Q: What surface of the target does this nanobody cover?

A: The modelled site spans strands and a neighbouring helical stretch of a Mu-like prophage FluMu N-terminal domain-containing protein from Rhizobium. Every structure and outcome here is predicted, and none is measured.

Q: This is the target sequence: MAKAPTSSTEKTRRVPKIVVSAPGGPRRRAGYGFGPAETSFTEEQLGEAGETLIEAWRADPLLKVDVRIDEESEQETGNNDSQ

And this is the starting nanobody: QVQLQESGGGLVQPGGSLRLSCAASGFFSLLYYLSWVRQAPEKGLEWVSTIDDLSDTTYYKDSVKGRFTVSRDNAKNTLYLQMNSLKPEDAAQYYCARSVELTLSDDDDMYDLRGQGTQVTVSS

A model of the two together, with the target as the first chain:
Amino acid sequence: MAKAPTSSTEKTRRVPKIVVSAPGGPRRRAGYGFGPAETSFTEEQLGEAGETLIEAWRADPLLKVDVRIDEESEQETGNNDSQ
Amino acid sequence: QVQLQESGGGLVQPGGSLRLSCAASGFFSLLYYLSWVRQAPEKGLEWVSTIDDLSDTTYYKDSVKGRFTVSRDNAKNTLYLQMNSLKPEDAAQYYCARSVELTLSDDDDMYDLRGQGTQVTVSS
């Protein structure tokens, strides 16, 4: 198995996202509503209050909080342009 | 703006203690594994300790177990390394490093962000 080309030619990056669900049914916490389906958030979507929000969600025993790692195009984050 | 900044290094005698800090900015440290790694002159990078924010699990290199404690303060977005019973072989530049996966690795390529480091010197 070839090793991953982790840097030099790769145009993607690994981006962690918070995923939250309420497996027991609809649940609101810290201004957000959740259900059995996962809702995902990036750091940018959560903003400066994000760590406070995540801590509030992790403290709720009726919510499941996890981190999923996605790959995103690194070069297009600031200057998205067609080629 | 995405940065890790270490502080708290200094000169101590063998058997002494230091507490290192790593201030994270521009990212949510809860989404990552945070590690302490170190490098002595003419040596490669050496993994020391890692903390997993979500599971509150800590990992240590065997040679530092029982002497070093890694911890975090979520309110301050800061990682700490309490170093007790310091030995001359602990002298190194200490770095805080971030990864999206659990690495426990001496390979710098396994970390996606590293600070400038703080020097720990152990001598009389």
């Amino acid at each position: 198995m070839a090793k991953a080309p982790t840097s030099s030619t790769e145009k993607t990056r690994r981006v962690p996202k918070i995923v939250v669900s309420a497996p027991g049914g609809p649940r609101r916490r810290a201004g957000y509503g959740f259900g059995p389906a996962e809702t995902s958030f990036t750091e940018e979507q959560l903003g400066e209050a994000g760590e406070t929000l995540i801590e509030a969600w992790r403290a709720d025993p009726l919510l499941k909080v996890d981190v999923r790692i996605d790959e995103e195009s690194e070069q297009e984050t600031g200057n998205n342009d067609s080629q | 703006q995405v940065q890790l900044q270490e502080s708290g290094g200094g000169l101590v005698q063998p058997g002494g203690s230091l507490r290192l800090s790593c201030a994270a900015s521009g990212f949510f440290s809860l989404l990552y594994y945070l590690s302490w790694v170190r490098q002595a002159p003419e040596k490669g990078l050496e993994w020391v300790s890692t903390i997993d924010d979500l599971s509150d699990t800590t990992y240590y290199k065997d040679s530092v177990k029982g002497r070093f404690t890694v911890s975090r303060d979520n309110a301050k977005n800061t990682l700490y390394l309490q170093m007790n019973s310091l030995k001359p072989e602990d002298a190194a530049q200490y770095y805080c490093a971030r990864s999206v996966e659990l690495t426990l690795s001496d390979d710098d390529d396994m970390y996606d962000l590293r600070g400038q480091g703080t020097q720990v010197t152990v001598s009389s």

How are positions numbered, and how does this binder sit?

A: Numbering is sequential along each chain, with no antibody scheme. The starting binder has no reliable placement on the target.

Q: What happens to binding with F to R at position 28 and L to Y at position 31, both in CDR1?

A: Predicted binding deteriorates, so the start remains the current lead. Neither design settles into a dependable pose, which leaves no contacts to explain the difference.

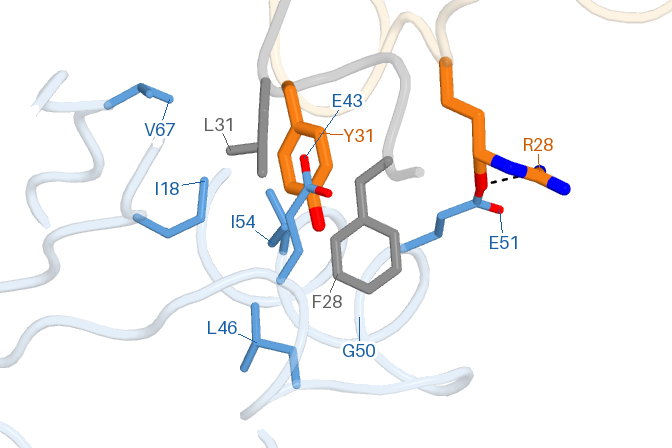
F to R at position 28 and L to Y at position 31 near target I18, E43 and E51, with old side chains gray, new ones orange and target residues blue. The close-ups each come from a single predicted structure, whose polar contacts are dashed; the discussion ignores those that don't recur across predictions.

Q: Does binding survive F to L at position 28 alone?

A: Yes, and it is predicted to improve, making this variant the current lead. The binder now has a defined pose, with L28 resting against target E43, L46 and G50 and forming a backbone hydrogen bond to E43. Leucine may fit this helical surface more easily than a bulky ring or a long, charged arginine.

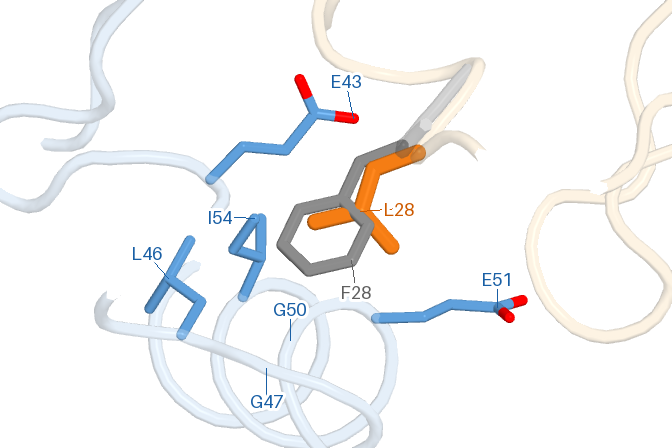
F to L at position 28, beside target E43, L46 and G50.

Q: Do L to N at position 34 in CDR1 and D to G at position 53 in CDR2 give the target a stronger partner?

A: No, a roughly equivalent one in the predictions, so neither substitution is kept. Binder position 34 makes no lasting target contact with either residue. Glycine gives up the contact of D53 with target V67, which suggests that contact matters little.

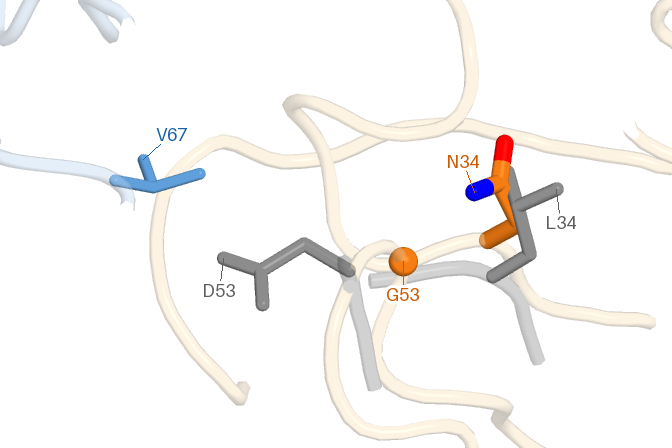
L to N at position 34 and D to G at position 53, with target V67.

Q: Is L to F at position 54, in CDR2, bad news for binding?

A: No, the prediction is neutral, and the current lead stays. Binder L54 lies against target I18, R58, V65, D66 and V67, with a backbone hydrogen bond to R58. Phenylalanine keeps all of this except V65, while binder L30 loses target E51 and binder D53 loses V67. In this setting the ring seems tolerated without adding anything.

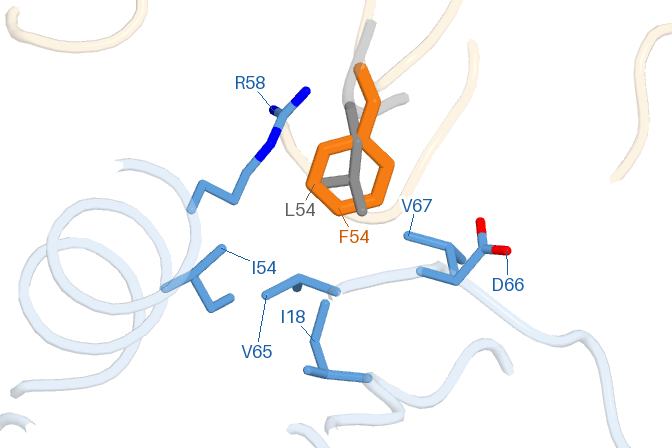
L to F at position 54, among target I18, R58, V65 and V67.

Q: What happens when the binder carries Y to Q at position 32, in CDR1, and D to E at position 53?

A: Predicted binding deteriorates sharply, and both are discarded. In the current lead, Y32 leans on target P16 and hydrogen bonds to E43, while D53 touches target V67. The variant cannot be placed reliably. Losing the ring against proline is a plausible cause, but the longer acid could also contribute.

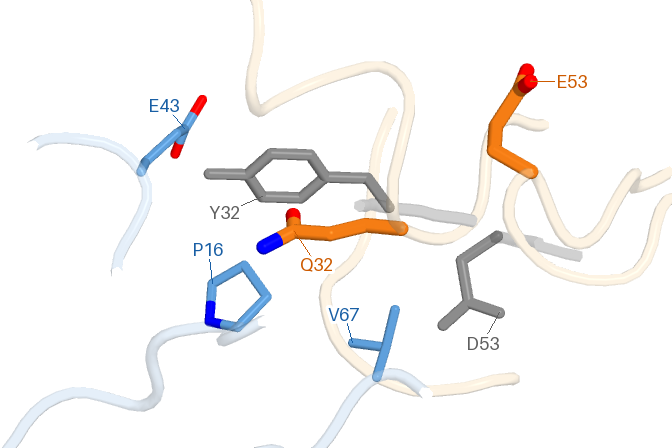
Y to Q at position 32 and D to E at position 53, laid onto the earlier design's pose, with target P16, E43 and V67.

Q: Does binding survive L to I at position 30, in CDR1, and L to M at position 54 intact?

A: Yes, it is expected to stay level, and neither is carried forward. Binder L30 touches target E51 and I54, whereas I30 touches I54 and R58. Binder M54 holds on to target R58, V65 and V67 but loses I18 and D66, and binder D53 again leaves V67. Both substitutions preserve hydrophobic character, which may be why the pair is tolerated.

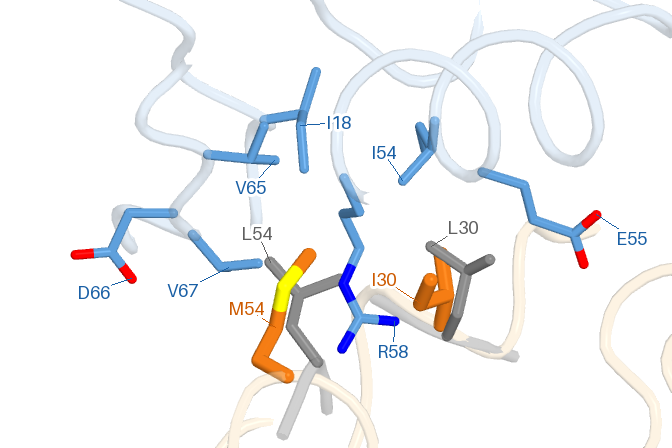
L to I at position 30 and L to M at position 54, near target I54, R58 and V67.

Q: Could you tell me whether L to S at position 30 and L to F at position 31 give the target a stronger partner?

A: Yes, a stronger one by prediction, and this becomes the current lead. Binder S30 still touches target I54 and replaces leucine's packing against E51 with backbone and side-chain hydrogen bonds. Neighbouring binder S29 gains both kinds of bond to E51 too. Where L31 reaches target P16, I18 and E43, F31 adds K17, T42, L46 and I54. A small hydroxyl probably suits the acid, and a broad ring probably fills the space between strand and helix, though their shares cannot be separated.

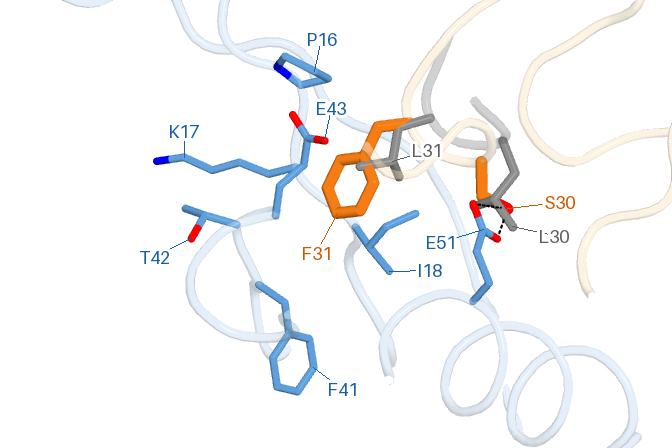
L to S at position 30 and L to F at position 31, with target P16, I18, E43 and E51.

Q: Frankly, is L to Y at position 54 bad news?

A: Yes, modelled binding suffers, so leucine stays. In the current lead, L54 meets target R58, V65, D66 and V67. Tyrosine touches only R58 and loses the backbone hydrogen bond to it. Its larger, polar-tipped ring seems a poor match for this valine-lined patch.

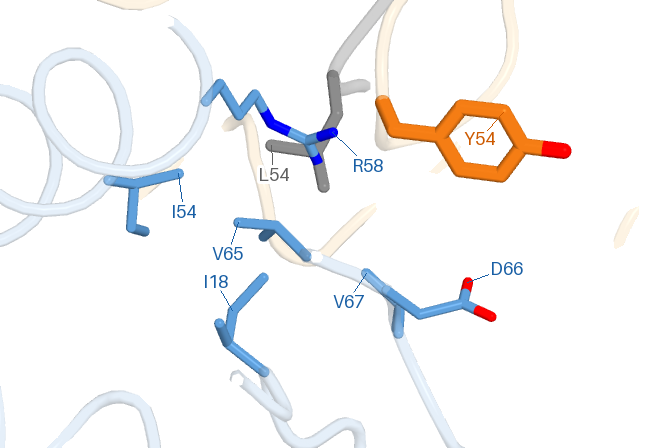
L to Y at position 54, near target R58, V65, D66 and V67.

Q: What happens with D to G at position 53 and V to M at position 100, in CDR3?

A: Predicted binding improves greatly, and both join the current lead. Binder V100 contacts target P16 and I69, while M100 contacts R14 and P16. Binder G53 lets go of target V67, and binder S29 keeps only its backbone bond to E51. Flexible methionine may lie well along the arginine's hydrocarbon stem, and glycine may relax CDR2 or remove an unhelpful charge. The earlier neutral variant containing G53 hints at methionine, but neither substitution is isolated, and the contacts do not explain so large a gain.

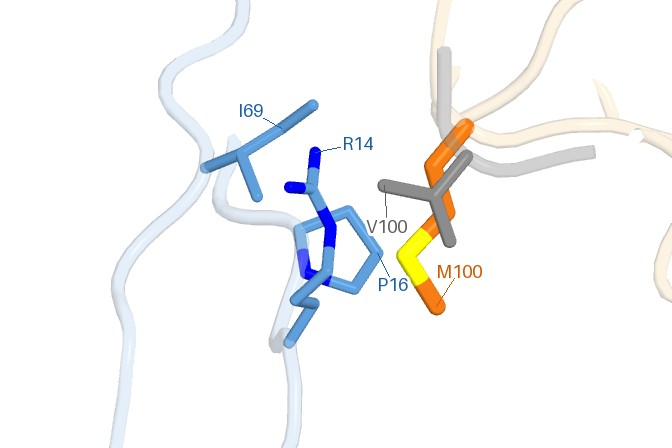
V to M at position 100, with target R14, P16 and I69.

Q: Does binding survive S to F at position 29, in CDR1, and L to F at position 54 intact?

A: No, it is predicted to weaken, and the current lead stands. Binder F29 retains the backbone bond to target E51, F54 retains all of leucine's partners, and binder N74 gains a contact with E51. The contacts leave the loss unexplained.

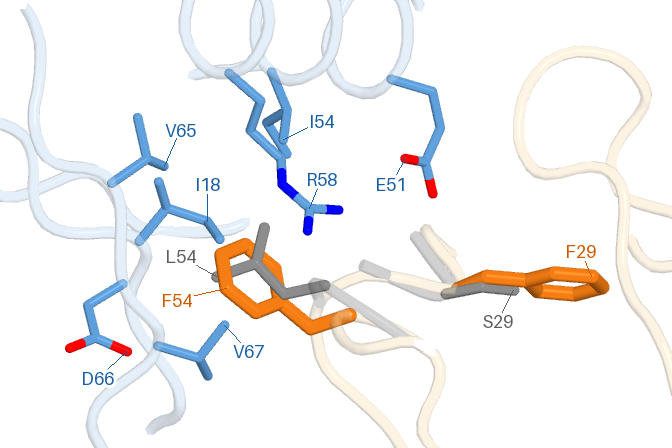
S to F at position 29 and L to F at position 54, near target E51, R58 and V67.

Q: Would L to N at position 28 and F to L at position 31 give the target a stronger partner?

A: No, a far weaker one in the predictions, so neither is kept. In the current lead, L28 lies against target E43, G50 and E51, and F31 spans target P16, K17, I18, T42, E43 and L46. The variant has no dependable pose. Making one side chain polar while shrinking the other probably undermines the hold of CDR1.

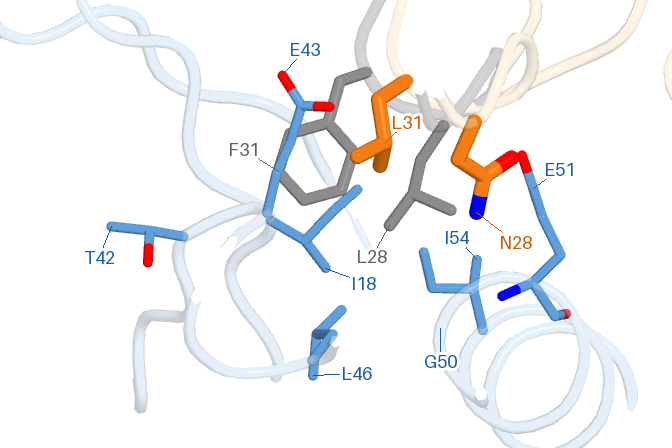
L to N at position 28 and F to L at position 31, laid onto the earlier design's pose, with target I18, E43, L46 and E51.

Q: Are L to F at position 28 and S to L at position 30 bad news together?

A: Yes, computed binding suffers heavily, and the current lead is unchanged. Binder F28 keeps leucine's contacts and adds target G47, but L30 touches target E51 and I54 without either of serine's hydrogen bonds. Binder L54 also loses target I18, while binder N74 gains a hydrogen bond to E55. The missing bonds to E51 probably matter, and leucine has already outperformed phenylalanine at position 28, so both substitutions may contribute.

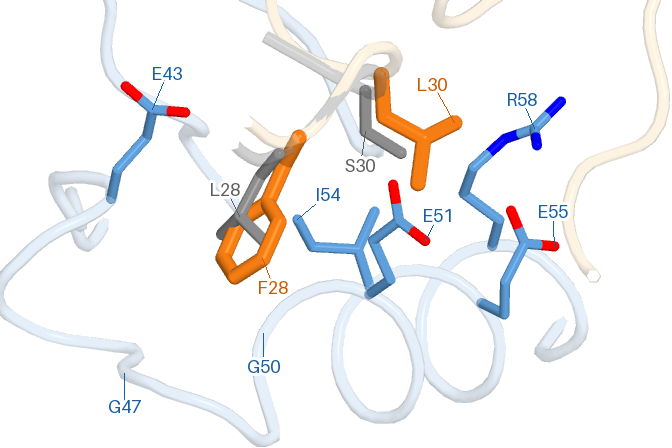
L to F at position 28 and S to L at position 30, beside target E43, G47, E51 and I54.

Q: What happens with S to E at position 30 and F to V at position 31?

A: Predicted binding falls steeply, and both are dropped. The binder can no longer be placed with confidence. Glutamate would put a negative charge beside target E51, where serine forms hydrogen bonds, and valine would cover much less surface than phenylalanine. Either could account for the loss.

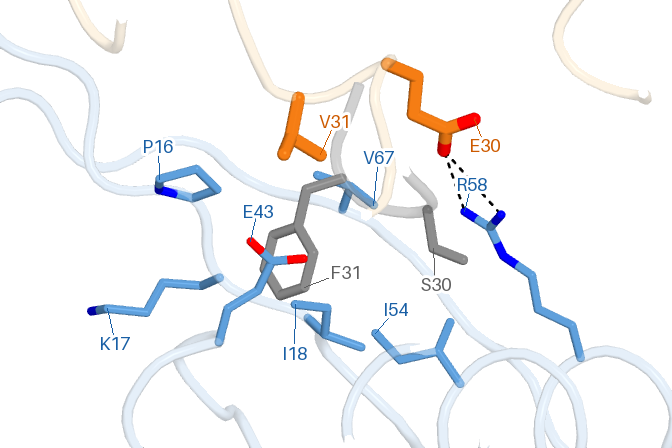
S to E at position 30 and F to V at position 31, laid onto the earlier design's pose, with target P16, I18, E43 and I54.

Q: Does binding survive M to D at position 100 and E to N at position 101, both in CDR3?

A: No, it is expected to weaken greatly, so M100 and E101 stay. Binder E101 lies against target R14 and forms a salt bridge with it, whereas N101 only grazes it. Binder D100 makes its own salt bridge to R14 and touches I69, but loses P16. Moving the charge apparently cannot replace a hydrophobic residue and an acid working side by side.

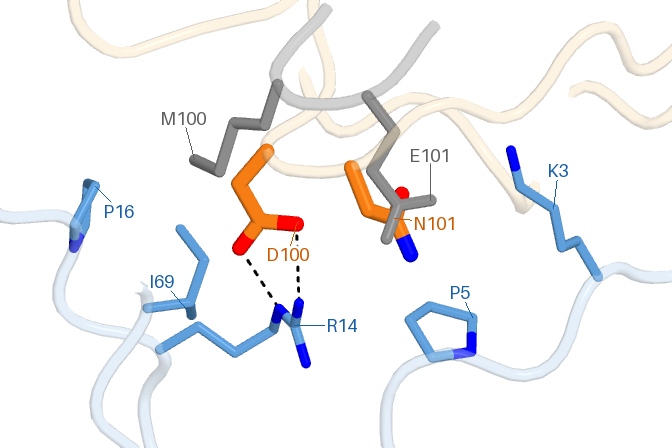
M to D at position 100 and E to N at position 101, near target R14, P16 and I69.

Q: Does L to F at position 54 alone give the target a stronger partner than the current lead?

A: No, a far weaker one by prediction, and it is not kept. Phenylalanine meets the same target residues as leucine and keeps the backbone bond to R58, so the contacts offer no explanation. The same substitution is neutral in an earlier background, which suggests that the changes adopted since leave less tolerance for a ring.

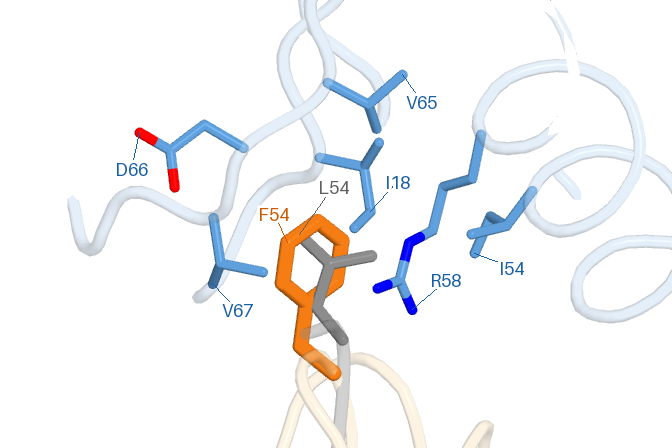
L to F at position 54, with target I18, R58, V65, D66 and V67.

Q: Is L to Q at position 54 bad news?

A: Yes, modelled binding suffers, and leucine remains. Glutamine keeps the backbone bond to target R58 but rests only against V67, while binder S29 regains its side-chain bond to E51. A polar amide probably covers target I18 and V65 less well than leucine does.

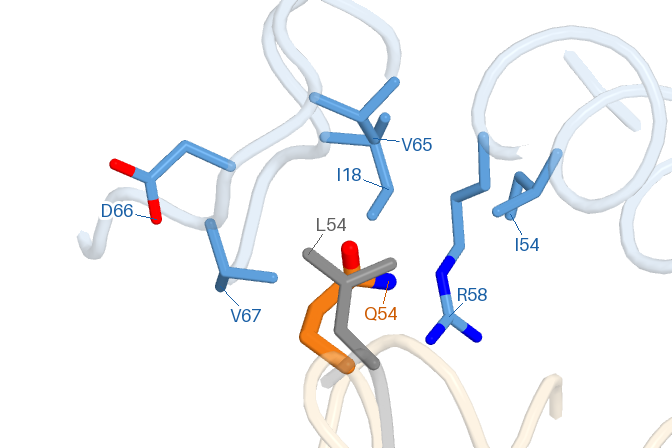
L to Q at position 54, near target I18, R58, V65 and V67.

Q: Which design comes out best overall?

A: The variant carrying L28, S30, F31, G53 and M100, which has a confidently modelled interface and is predicted to bind far better than the start. Its sequence is: QVQLQESGGGLVQPGGSLRLSCAASGFLSSFYYLSWVRQAPEKGLEWVSTIDGLSDTTYYKDSVKGRFTVSRDNAKNTLYLQMNSLKPEDAAQYYCARSMELTLSDDDDMYDLRGQGTQVTVSS

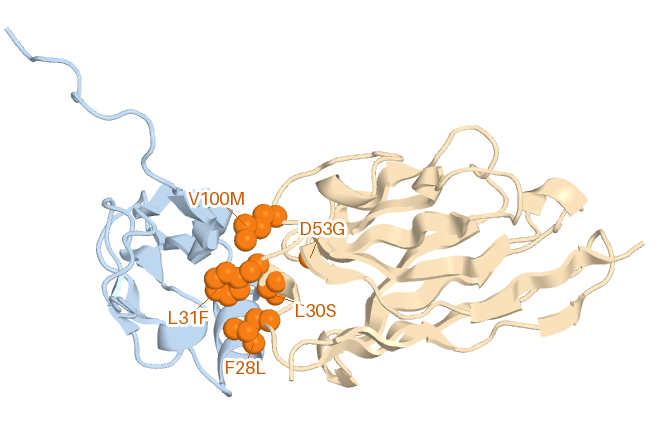
The whole final complex, with the target pale blue, the binder pale orange and side chains that differ from the start as orange spheres.

Q: What does this target want from a binder?

A: In CDR1, the predictions favor leucine at 28 against the target's helical surface, serines at 29 and 30 bonding to target E51, phenylalanine at 31 between strand and helix, and tyrosine at 32 on target P16 and E43. In CDR2, they favor leucine at 54 against target I18, R58, V65 and V67. In CDR3, they favor flexible, hydrophobic methionine at 100, adopted together with glycine at 53, and an acid at 101 to pair with target R14.

They disfavor rings or a polar amide at binder position 54. With less certainty, because the evidence comes mostly from paired substitutions, they also argue against aromatic or polar residues at 28, an acid or leucine at 30, smaller side chains at 31, losing the ring at 32, and shifting the negative charge from 101 to 100.